Student: The target is a bacterial PIN domain-containing protein: MIDTNAVIDYLGNKLPGAGMDFMNSVVDAVPNLSVITKIEVLDFNTPNEHYQLLIGFMNDVRVIDLTESIVEKCIEICKNHKTKLPDALIAATALVHGLTILTRNTKDFQSIAGLGYVNPYEL

The starting antibody Fv, with its heavy (HC) and light (LC) chains each numbered sequentially, is: VH: QVQLVQSGAEVKKPGASVKVSCKASGYTFTDRLIHWVRQAPGQGLEWMGTIIILIGETNYAQKFQGRVSMTRDTSTSTVYMELSSLRYEDTAVYYCARRLTPNPYRLGPSPDDSGFYWGQGTLVTVSS VL: QSVLTQPASVSGSPGQSITISCTGTSSAVISGPYLSWYQQHPGKAPKLMIYEVSKRPSGVSSRFSGSKSGNTASLTISGLQAEDEADYYCFSLDKNKQRVFGGGTKLTVL

This is the structural model for those sequences.
């Protein structure tokens, strides 16, 4: 499950070479995104041609909506950790769906039990 | 120099399981994914699923959900596909493939990944 | 049973141009970015001929071209040659974002 910055940096070809290779594999497998990530990427003020690329991307990938089970897991995370709400929703989505979070900010997630994460900037 | 070498042909009875191996060489194994595709005799290509090697995350075609398992061993650069509860219609050639298409959403130059590599195929025959 | 419909067969004479279609079913929209075409000769693994609608990998002849209009993709082979006789598959996404091959088209060169 790709976080917001990793999506933007991937599409801009801004990851290190090994990170770009790995992310190419993730996108070939058709990636998963939280609906929170879709919102954050699409609320970006960009030129129209870049916005159409982002819309096309979001239409082709698996965007995971907030379900009751994700909301319940998110509440549990917020009670047990000092995690900010957006990160807690992302973590809850990944835990409910058995997904690994692809993020530069692994410190934001490392305290959450059972959560897998990989930093595509440091491969 | 990139190579995908699959295990040999197998004959199985209905209700059994089969495990096909695919050994990769000539590239950094963990930087890529593997697809599995099958082809029944005289039939078309059928996508079975993928495994992202670095994280072990899998995605299975709905038709095979509950019967297919894909795993990897990074120490031997090998991917495995196991199909259980075999039926006569599972008779097919099974292919592993590295990267079926380039990613289209890249805005800049990509690293060189011009190769699309397929294993030689593994015939699995289900007969009584 | 594929959500990507191709004609079962097409034929042409050497030197002619032929077009193979691939149409998404009523519940499927062909993803241009994930749209690819594969060639398969008997007894061999498939070969990637076209990706991202119209792009050719290194080593693929410029006689092969691809296009998309609405929910229909097309592979065009110009200057048809005997070695072009093969099965051809489109490859894209279904409505559940899973990878899917078209049913395949047998090209015969007469």
């Amino acid at each position: 499950m790709i976080d917001t910055n990793a999506v933007i940096d991937y599409l801009g070809n801004k990851l290190p070479g090994a990170g770009m290779d790995f992310m190419n594999s993730v996108v070939d497998a058709v990636p998963n995104l939280s609906v929170i990530t879709k919102i954050e990427v699409l609320d970006f003020n960009t030129p129209n041609e870049h916005y159409q690329l982002l819309i096309g991307f979001m239409n082709d990938v698996r965007v995971i909506d907030l379900t009751e089970s994700i909301v319940e897991k998110c509440i549990e995370i917020c009670k047990n950790h000092k995690t900010k709400l957006p990160d807690a929703l992302i973590a809850a989505t990944a835990l409910v769906h058995g997904l690994t979070i692809l993020t530069r900010n692994t410190k934001d997630f490392q305290s959450i039990a059972g959560l897998g994460y990989v930093n595509p900037y440091e491969l | 120099q990139v190579q995908l070498v699959q295990s040999g042909a197998e004959v199985k009875k209905p209700g059994a399981s089969v495990k096909v191996s695919c050994k990769a060489s000539g590239y950094t194994f963990t930087d890529r994914l593997i697809h599995w595709v099958r082809q029944a005799p005289g039939q078309g290509l059928e996508w079975m699923g993928t495994i992202i090697i670095l994280i072990g995350e899998t995605n299975y075609a709905q038709k095979f959900q509950g019967r297919v398992s894909m795993t990897r061993d990074t120490s031997t650069s090998t991917v495995y596909m196991e199909l259980s509860s075999l039926r006569y219609e599972d008779t097919a050639v099974y292919y592993c493939a590295r990267r079926l298409t380039p990613n289209p959403y890249r805005l800049g130059p990509s690293p060189d990944d011009s190769g699309f590599y397929w294993g030689q195929g593994t015939l699995v025959t289900v007969s009584s | 049973q594929s959500v990507l419909t191709q004609p079962a067969s097409v034929s042409g004479s050497p030197g002619q141009s032929i077009t193979i279609s691939c149409t998404g079913t009523s519940s499927a929209v062909i993803s241009g970015p994930y749209l690819s075409w594969y060639q398969q000769h008997p007894g061999k693994a498939p070969k990637l001929m076209i990706y991202e609608v119209s792009k050719r990998p290194s080593g693929v002849s410029s006689r092969f071209s691809g296009s998309k209009s609405g929910n229909t993709a097309s592979l065009t082979i110009s200057g048809l040659q005997a070695e072009d006789e093969a099965d051809y598959y489109c490859f894209s996404l279904d409505k559940n974002k899973q990878r899917v091959f078209g049913g395949g088209t047998k090209l015969t060169v007469l």

Tutor: Every structure and binding outcome here comes from computation rather than experiment.

Student: Say whether HC Leu54→Gly/Ile55→Asp raises binding.

Tutor: It doesn't; it lowers predicted binding. In the parent, both CDR-H2 residues lie against target Phe22, with HC Leu54 also reaching Leu123 and HC Ile55 reaching Thr100. Glycine holds no lasting contact, the aspartate forms a salt bridge with target Arg62, and the pose shifts. New charge pairing apparently fails to repay the lost hydrophobic packing, though the replacements can't be judged separately.

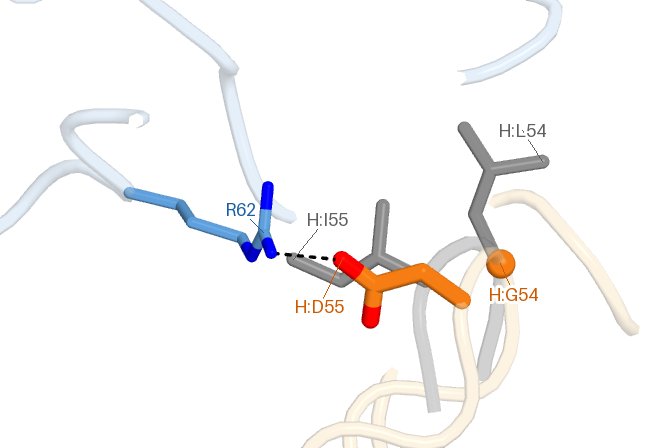
HC Leu54→Gly/Ile55→Asp near target Arg62, with the old binder laid onto the new pose, old side chains gray, new ones orange and target residues blue. Throughout, dashed lines are the polar contacts of just the one model drawn; the text goes by what most predictions agree on, which may be fewer bonds.

Student: Does HC Gly108→Ala weaken binding?

Tutor: Yes, it is predicted to. This CDR-H3 glycine only grazes target Asn13, whereas alanine meets target Gly12 and makes a backbone hydrogen bond with Leu11. Those added contacts don't explain the decline.

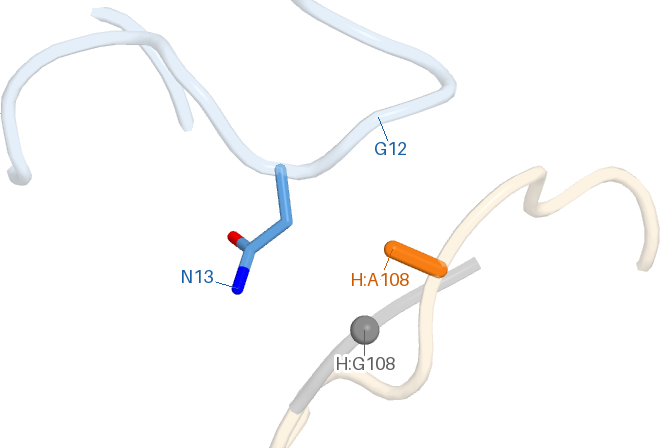
HC Gly108→Ala beside target Gly12 and Asn13.

Student: Is HC Glu57→Thr/LC Lys97→Asn worth synthesizing if my goal is tighter binding?

Tutor: No, it is expected to bind far worse. HC Glu57 in CDR-H2 rests on target Leu99 and hydrogen-bonds to the Thr100 backbone; threonine does neither. LC Lys97 in CDR-L3 engages target Asn59, Asp60 and Arg62, while asparagine meets only Val30. Either loss could be responsible, or both.

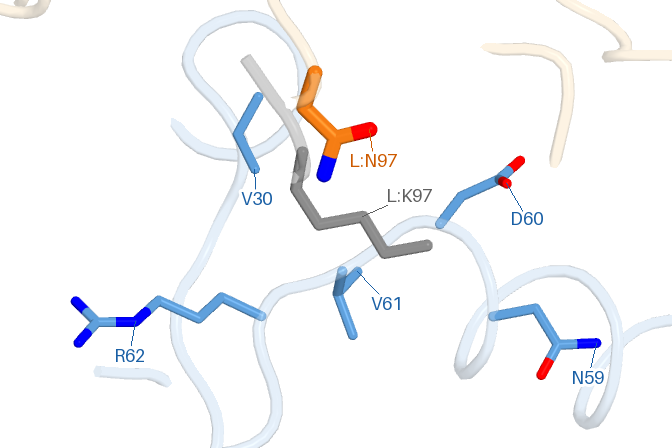
LC Lys97→Asn with target Val30, Asn59, Asp60, Val61 and Arg62.

Student: For HC Glu57→Leu, indicate the direction of any change in binding.

Tutor: Downward: computed binding deteriorates sharply. Leucine merely brushes target Thr100, giving up the backbone hydrogen bond and the Leu99 contact, and HC Ile55 also leaves Thr100. This site seems to need a well-placed hydrogen-bond acceptor, which a hydrocarbon side chain cannot supply.

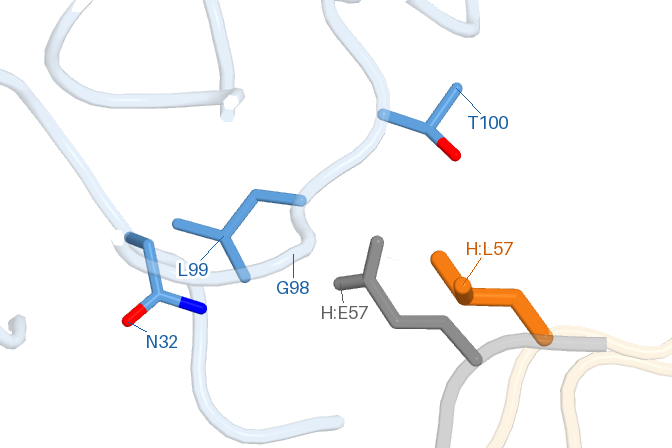
HC Glu57→Leu with target Asn32, Gly98, Leu99 and Thr100.

Student: Say whether LC Leu93→Phe raises binding.

Tutor: It doesn't; modelled binding falls. This CDR-L3 leucine sits just within reach of target Val30 and Asp60. Phenylalanine settles against Val30, but LC Lys97 loses its packing against target Arg62. The larger ring may disturb its own loop.

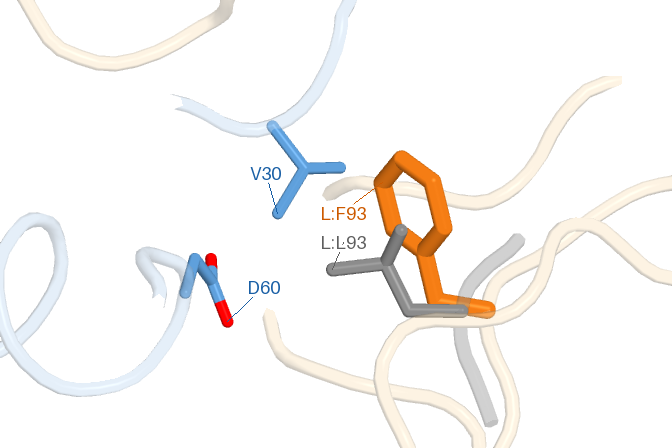
LC Leu93→Phe near target Val30 and Asp60.

Student: Does HC Thr101→Ile weaken binding?

Tutor: Yes, according to the prediction. Either residue at this CDR-H3 position makes only glancing contact with target Asp28, and the variant gains contacts elsewhere, so the interface offers no clear reason.

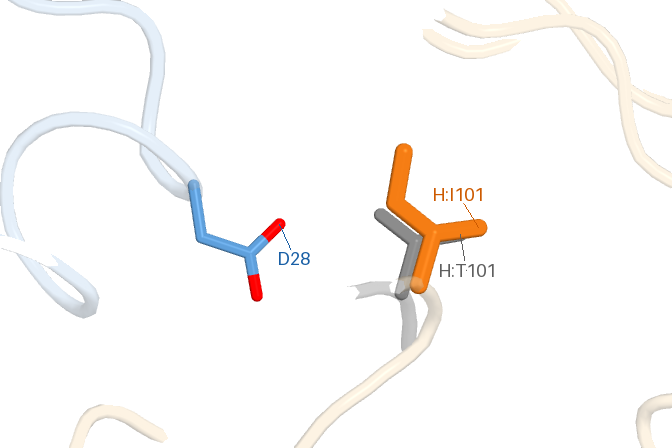
HC Thr101→Ile beside target Asp28.

Student: Is HC Asp31→Leu/Leu54→Pro worth making for tighter binding?

Tutor: No, its predicted binding is much weaker. In CDR-H1, leucine removes a negative charge close to target Asp21 and reaches Ala18 and Leu123, which looks helpful. However, HC Pro54 keeps target Phe22 without Leu123, and the light chain loses contacts with target Asp60 and Arg62. Proline may also strain CDR-H2, but neither replacement can be blamed alone.

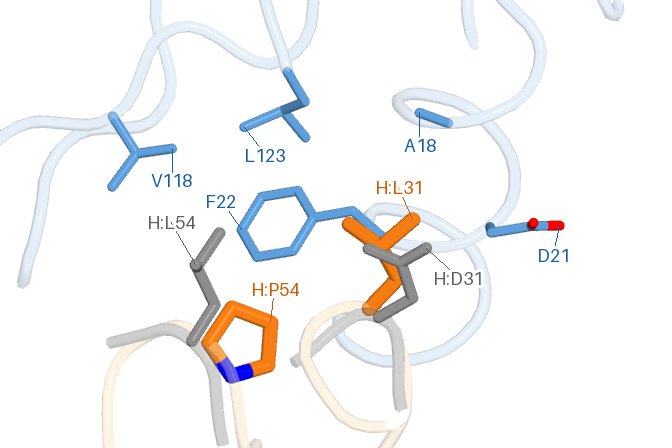
HC Asp31→Leu/Leu54→Pro with target Ala18, Asp21, Phe22, Val118 and Leu123.

Student: For LC Tyr34→His, which way does binding move, if at all?

Tutor: Downward, in the model. This CDR-L1 tyrosine covers target Val27, Val30 and Asp60 and hydrogen-bonds to the Val27 backbone. Histidine bonds to Asp60 but leaves the valines, and LC Ser31 loses its own bond to Asp60. A smaller, more polar ring may suit this partly hydrophobic patch poorly.

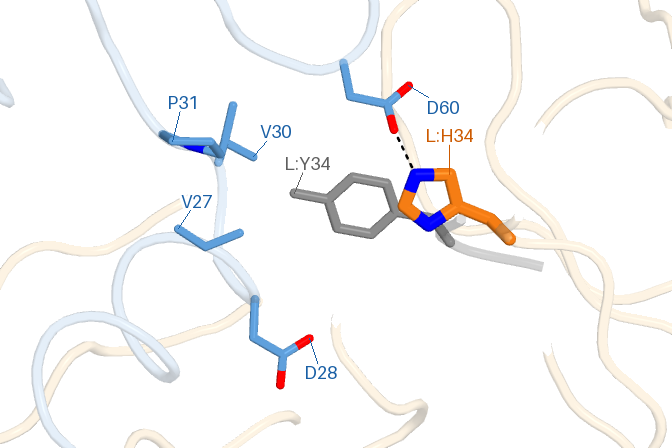
LC Tyr34→His with target Val27, Asp28, Val30, Pro31 and Asp60.

Student: Say whether HC Leu33→Arg raises binding.

Tutor: It doesn't; it greatly lowers predicted binding. This CDR-H1 leucine nestles against target Ser25, Asp28 and Ala29. Arginine hydrogen-bonds to the Ser25 and Val26 backbones but stays packed only against Ala29. A long, charged side chain probably fits badly where a compact, nonpolar one sits snugly.

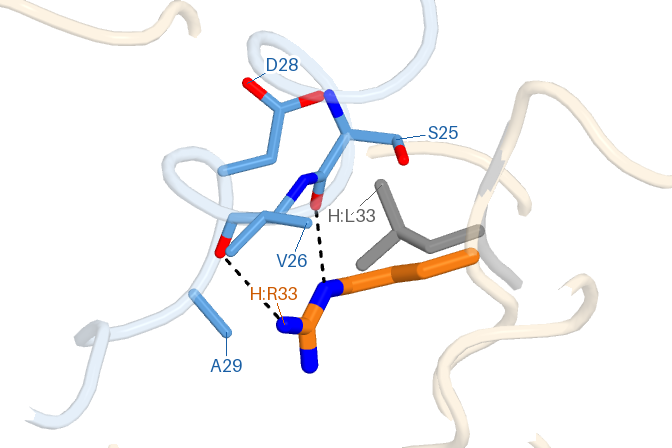
HC Leu33→Arg with target Ser25, Val26, Asp28 and Ala29.

Student: Does HC Leu54→Gln weaken binding?

Tutor: Yes, computed binding drops. Glutamine keeps target Phe22 but loses Leu123, a contact that glycine and proline also lack here. As a lone replacement, it gives cleaner evidence that leucine's span across these hydrophobic residues matters.

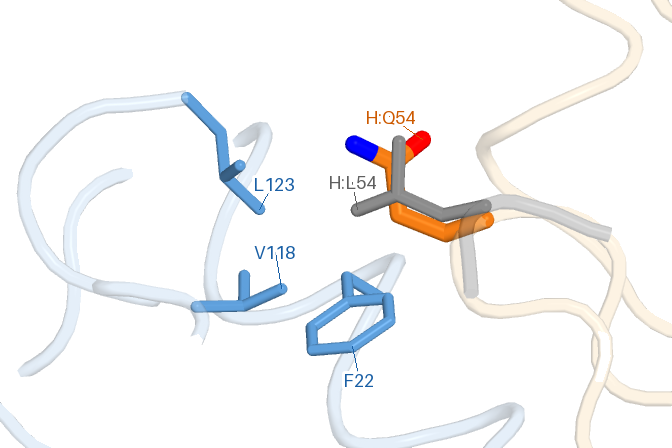
HC Leu54→Gln near target Phe22, Val118 and Leu123.

Student: Is HC Leu33→Lys worth synthesizing for tighter binding?

Tutor: No, it is expected to bind far worse. No reliable bound arrangement emerges, so there are no new contacts to interpret. Together with arginine, it suggests that a positive charge cannot stand in for leucine's packing, even beside target Asp28.

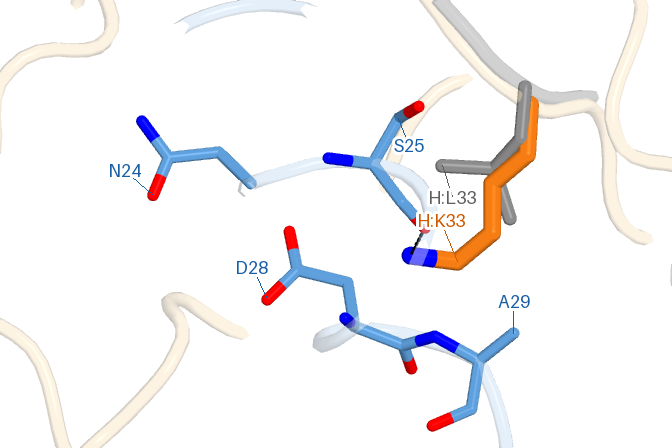
HC Leu33→Lys with target Asn24, Ser25, Asp28 and Ala29.

Student: For LC Arg99→Tyr, indicate the direction of any change in binding.

Tutor: Upward: predicted binding improves, and this variant becomes the parent. The CDR-L3 arginine forms a salt bridge with target Asp28. Tyrosine instead hydrogen-bonds to that residue's backbone and lies against target Val30. A ring offering both nonpolar surface and a hydroxyl seems to be worth more here than the charge pair.

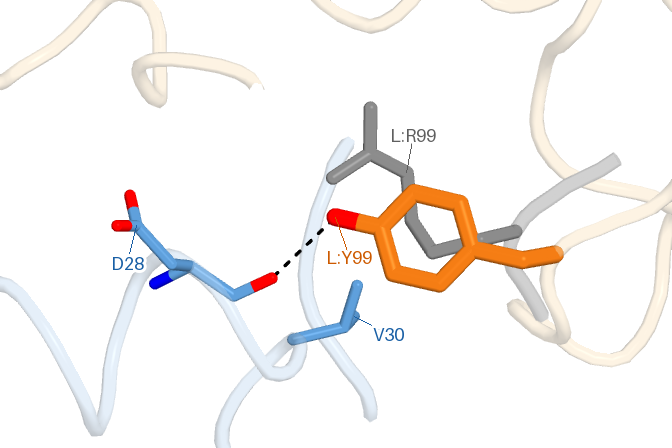
LC Arg99→Tyr beside target Asp28 and Val30.

Student: Say whether HC Glu57→Asp raises binding.

Tutor: It doesn't; modelled binding is about flat, so the parent stays. Aspartate retains target Leu99 and the bond to the Thr100 backbone, and adds a bond to the Thr100 side chain. HC Ile55 also gains target Leu102 and Val118. The additions bring no clear benefit, but keeping the carboxylate plausibly explains why this replacement is tolerated.

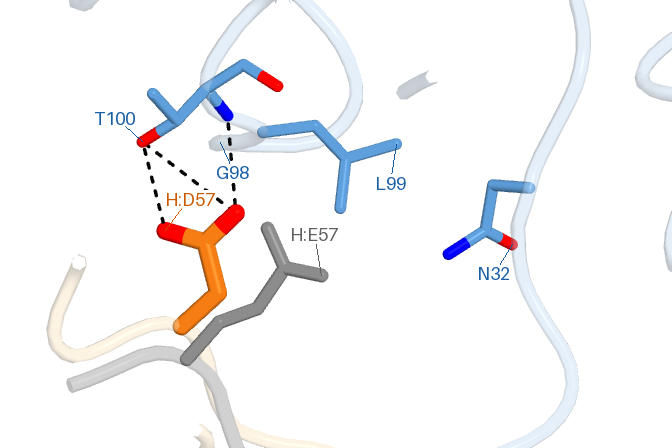
HC Glu57→Asp with target Asn32, Gly98, Leu99 and Thr100.

Student: Does LC Tyr34→Leu weaken binding?

Tutor: No, predicted binding looks unaffected, and the parent keeps tyrosine. In this parent, tyrosine contacts target Val30 and Asp60 without the earlier Val27 bond. Leucine retains only Asp60, while other contacts come and go. Its hydrophobicity may serve better than histidine's polarity, though those variants have different parents.

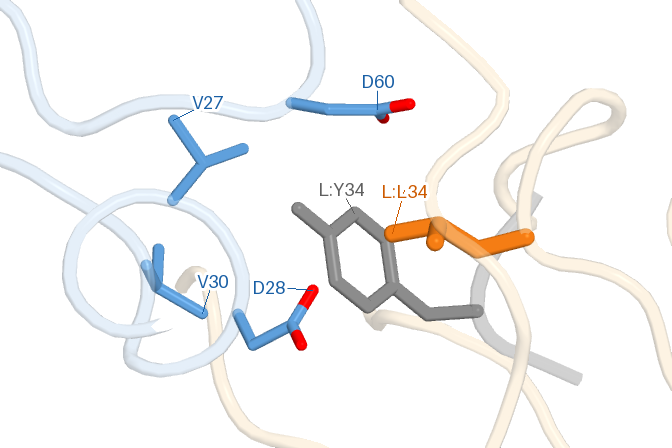
LC Tyr34→Leu with target Val27, Asp28, Val30 and Asp60.

Student: Is LC Lys97→Arg/Tyr99→Ser worth synthesizing if I want tighter binding?

Tutor: No, it is predicted to bind worse. Arginine reproduces lysine's contacts with target Asn59, Asp60 and Arg62, but the short serine loses tyrosine's hold on Asp28 and Val30. That points toward serine as the cause, without isolating it.

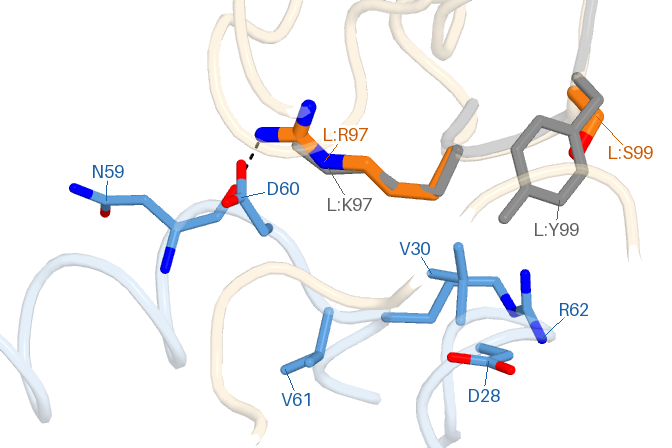
LC Lys97→Arg/Tyr99→Ser with target Asp28, Val30 and Asn59 through Arg62.

Student: For HC Glu57→Asp/LC Pro33→Lys, which way does binding move, if at all?

Tutor: Upward: computed binding improves, and both replacements enter the parent. The aspartate bonds to the backbone and side chain of target Thr100, though it leaves Leu99. In CDR-L1, proline only skims target Asp60, whereas lysine hydrogen-bonds to it through its own backbone, presumably using the amide hydrogen that proline lacks. Since the aspartate alone changes little, the gain likely comes from lysine or from the combination.

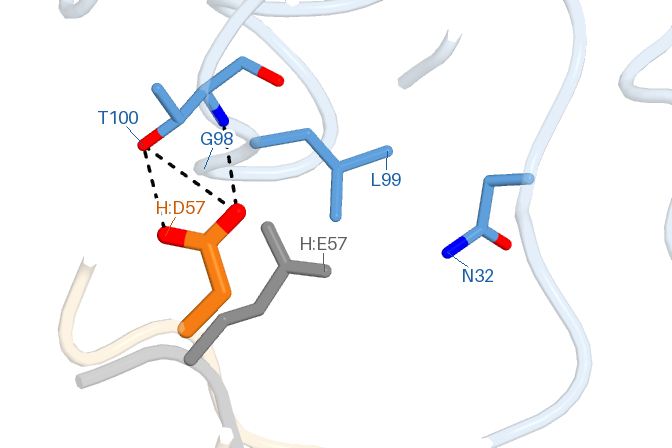
HC Glu57→Asp near target Asn32, Gly98, Leu99 and Thr100.

Student: Say whether LC Tyr99→Arg raises binding.

Tutor: It doesn't; predicted binding falls steeply. The restored arginine hardly reaches target Asp28 and Val30, losing tyrosine's hydrogen bond and packing without recovering the original salt bridge. This reinforces the case for tyrosine here.

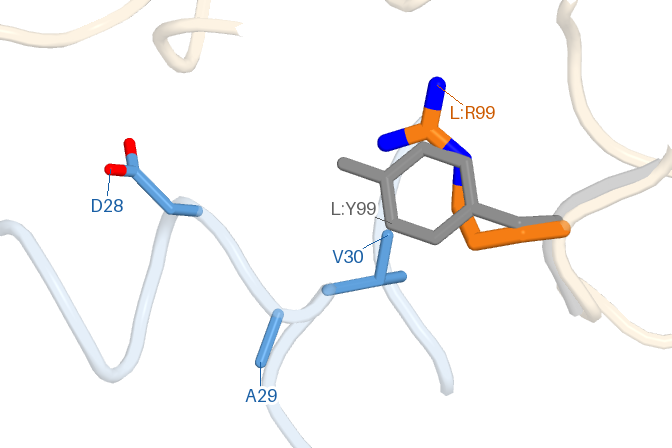
LC Tyr99→Arg with target Asp28, Ala29 and Val30.

Student: Which design comes out best overall?

Tutor: The one carrying HC Glu57→Asp/LC Pro33→Lys/LC Arg99→Tyr. It is predicted to bind far better than the start, with a confidently modelled interface: VH: QVQLVQSGAEVKKPGASVKVSCKASGYTFTDRLIHWVRQAPGQGLEWMGTIIILIGDTNYAQKFQGRVSMTRDTSTSTVYMELSSLRYEDTAVYYCARRLTPNPYRLGPSPDDSGFYWGQGTLVTVSS VL: QSVLTQPASVSGSPGQSITISCTGTSSAVISGKYLSWYQQHPGKAPKLMIYEVSKRPSGVSSRFSGSKSGNTASLTISGLQAEDEADYYCFSLDKNKQYVFGGGTKLTVL

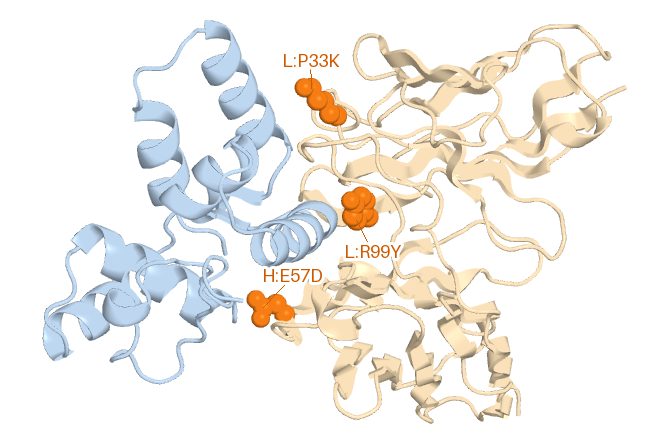
The final complex, with the target pale blue, the binder pale orange and side chains that differ from the start as orange spheres.

Student: What does this target want from a binder?

Tutor: The predictions favor hydrophobic packing combined with well-placed hydrogen bonds, often involving backbone. On the heavy chain, that means HC Leu33 against target Ser25, Asp28 and Ala29, nonpolar HC Leu54 and Ile55 around target Phe22, and a carboxylate at HC 57 facing target Thr100. HC Asn103, Tyr105 and Arg106 also carry the modelled interface, although no variant tests them.

On the light chain, they favor LC Tyr99 against target Asp28 and Val30, tyrosine or leucine at LC 34, and probably a backbone donor at LC 33 for target Asp60. A long, basic side chain at LC 97 preserves the contacts around target Asn59 to Arg62.

They disfavor positive charge at HC 33, glutamine at HC 54, losing the carboxylate at HC 57, histidine at LC 34 and arginine at LC 99. Extra bulk at HC 101, HC 108 or LC 93 also fares worse, so a new contact alone is no reason to expect tighter binding.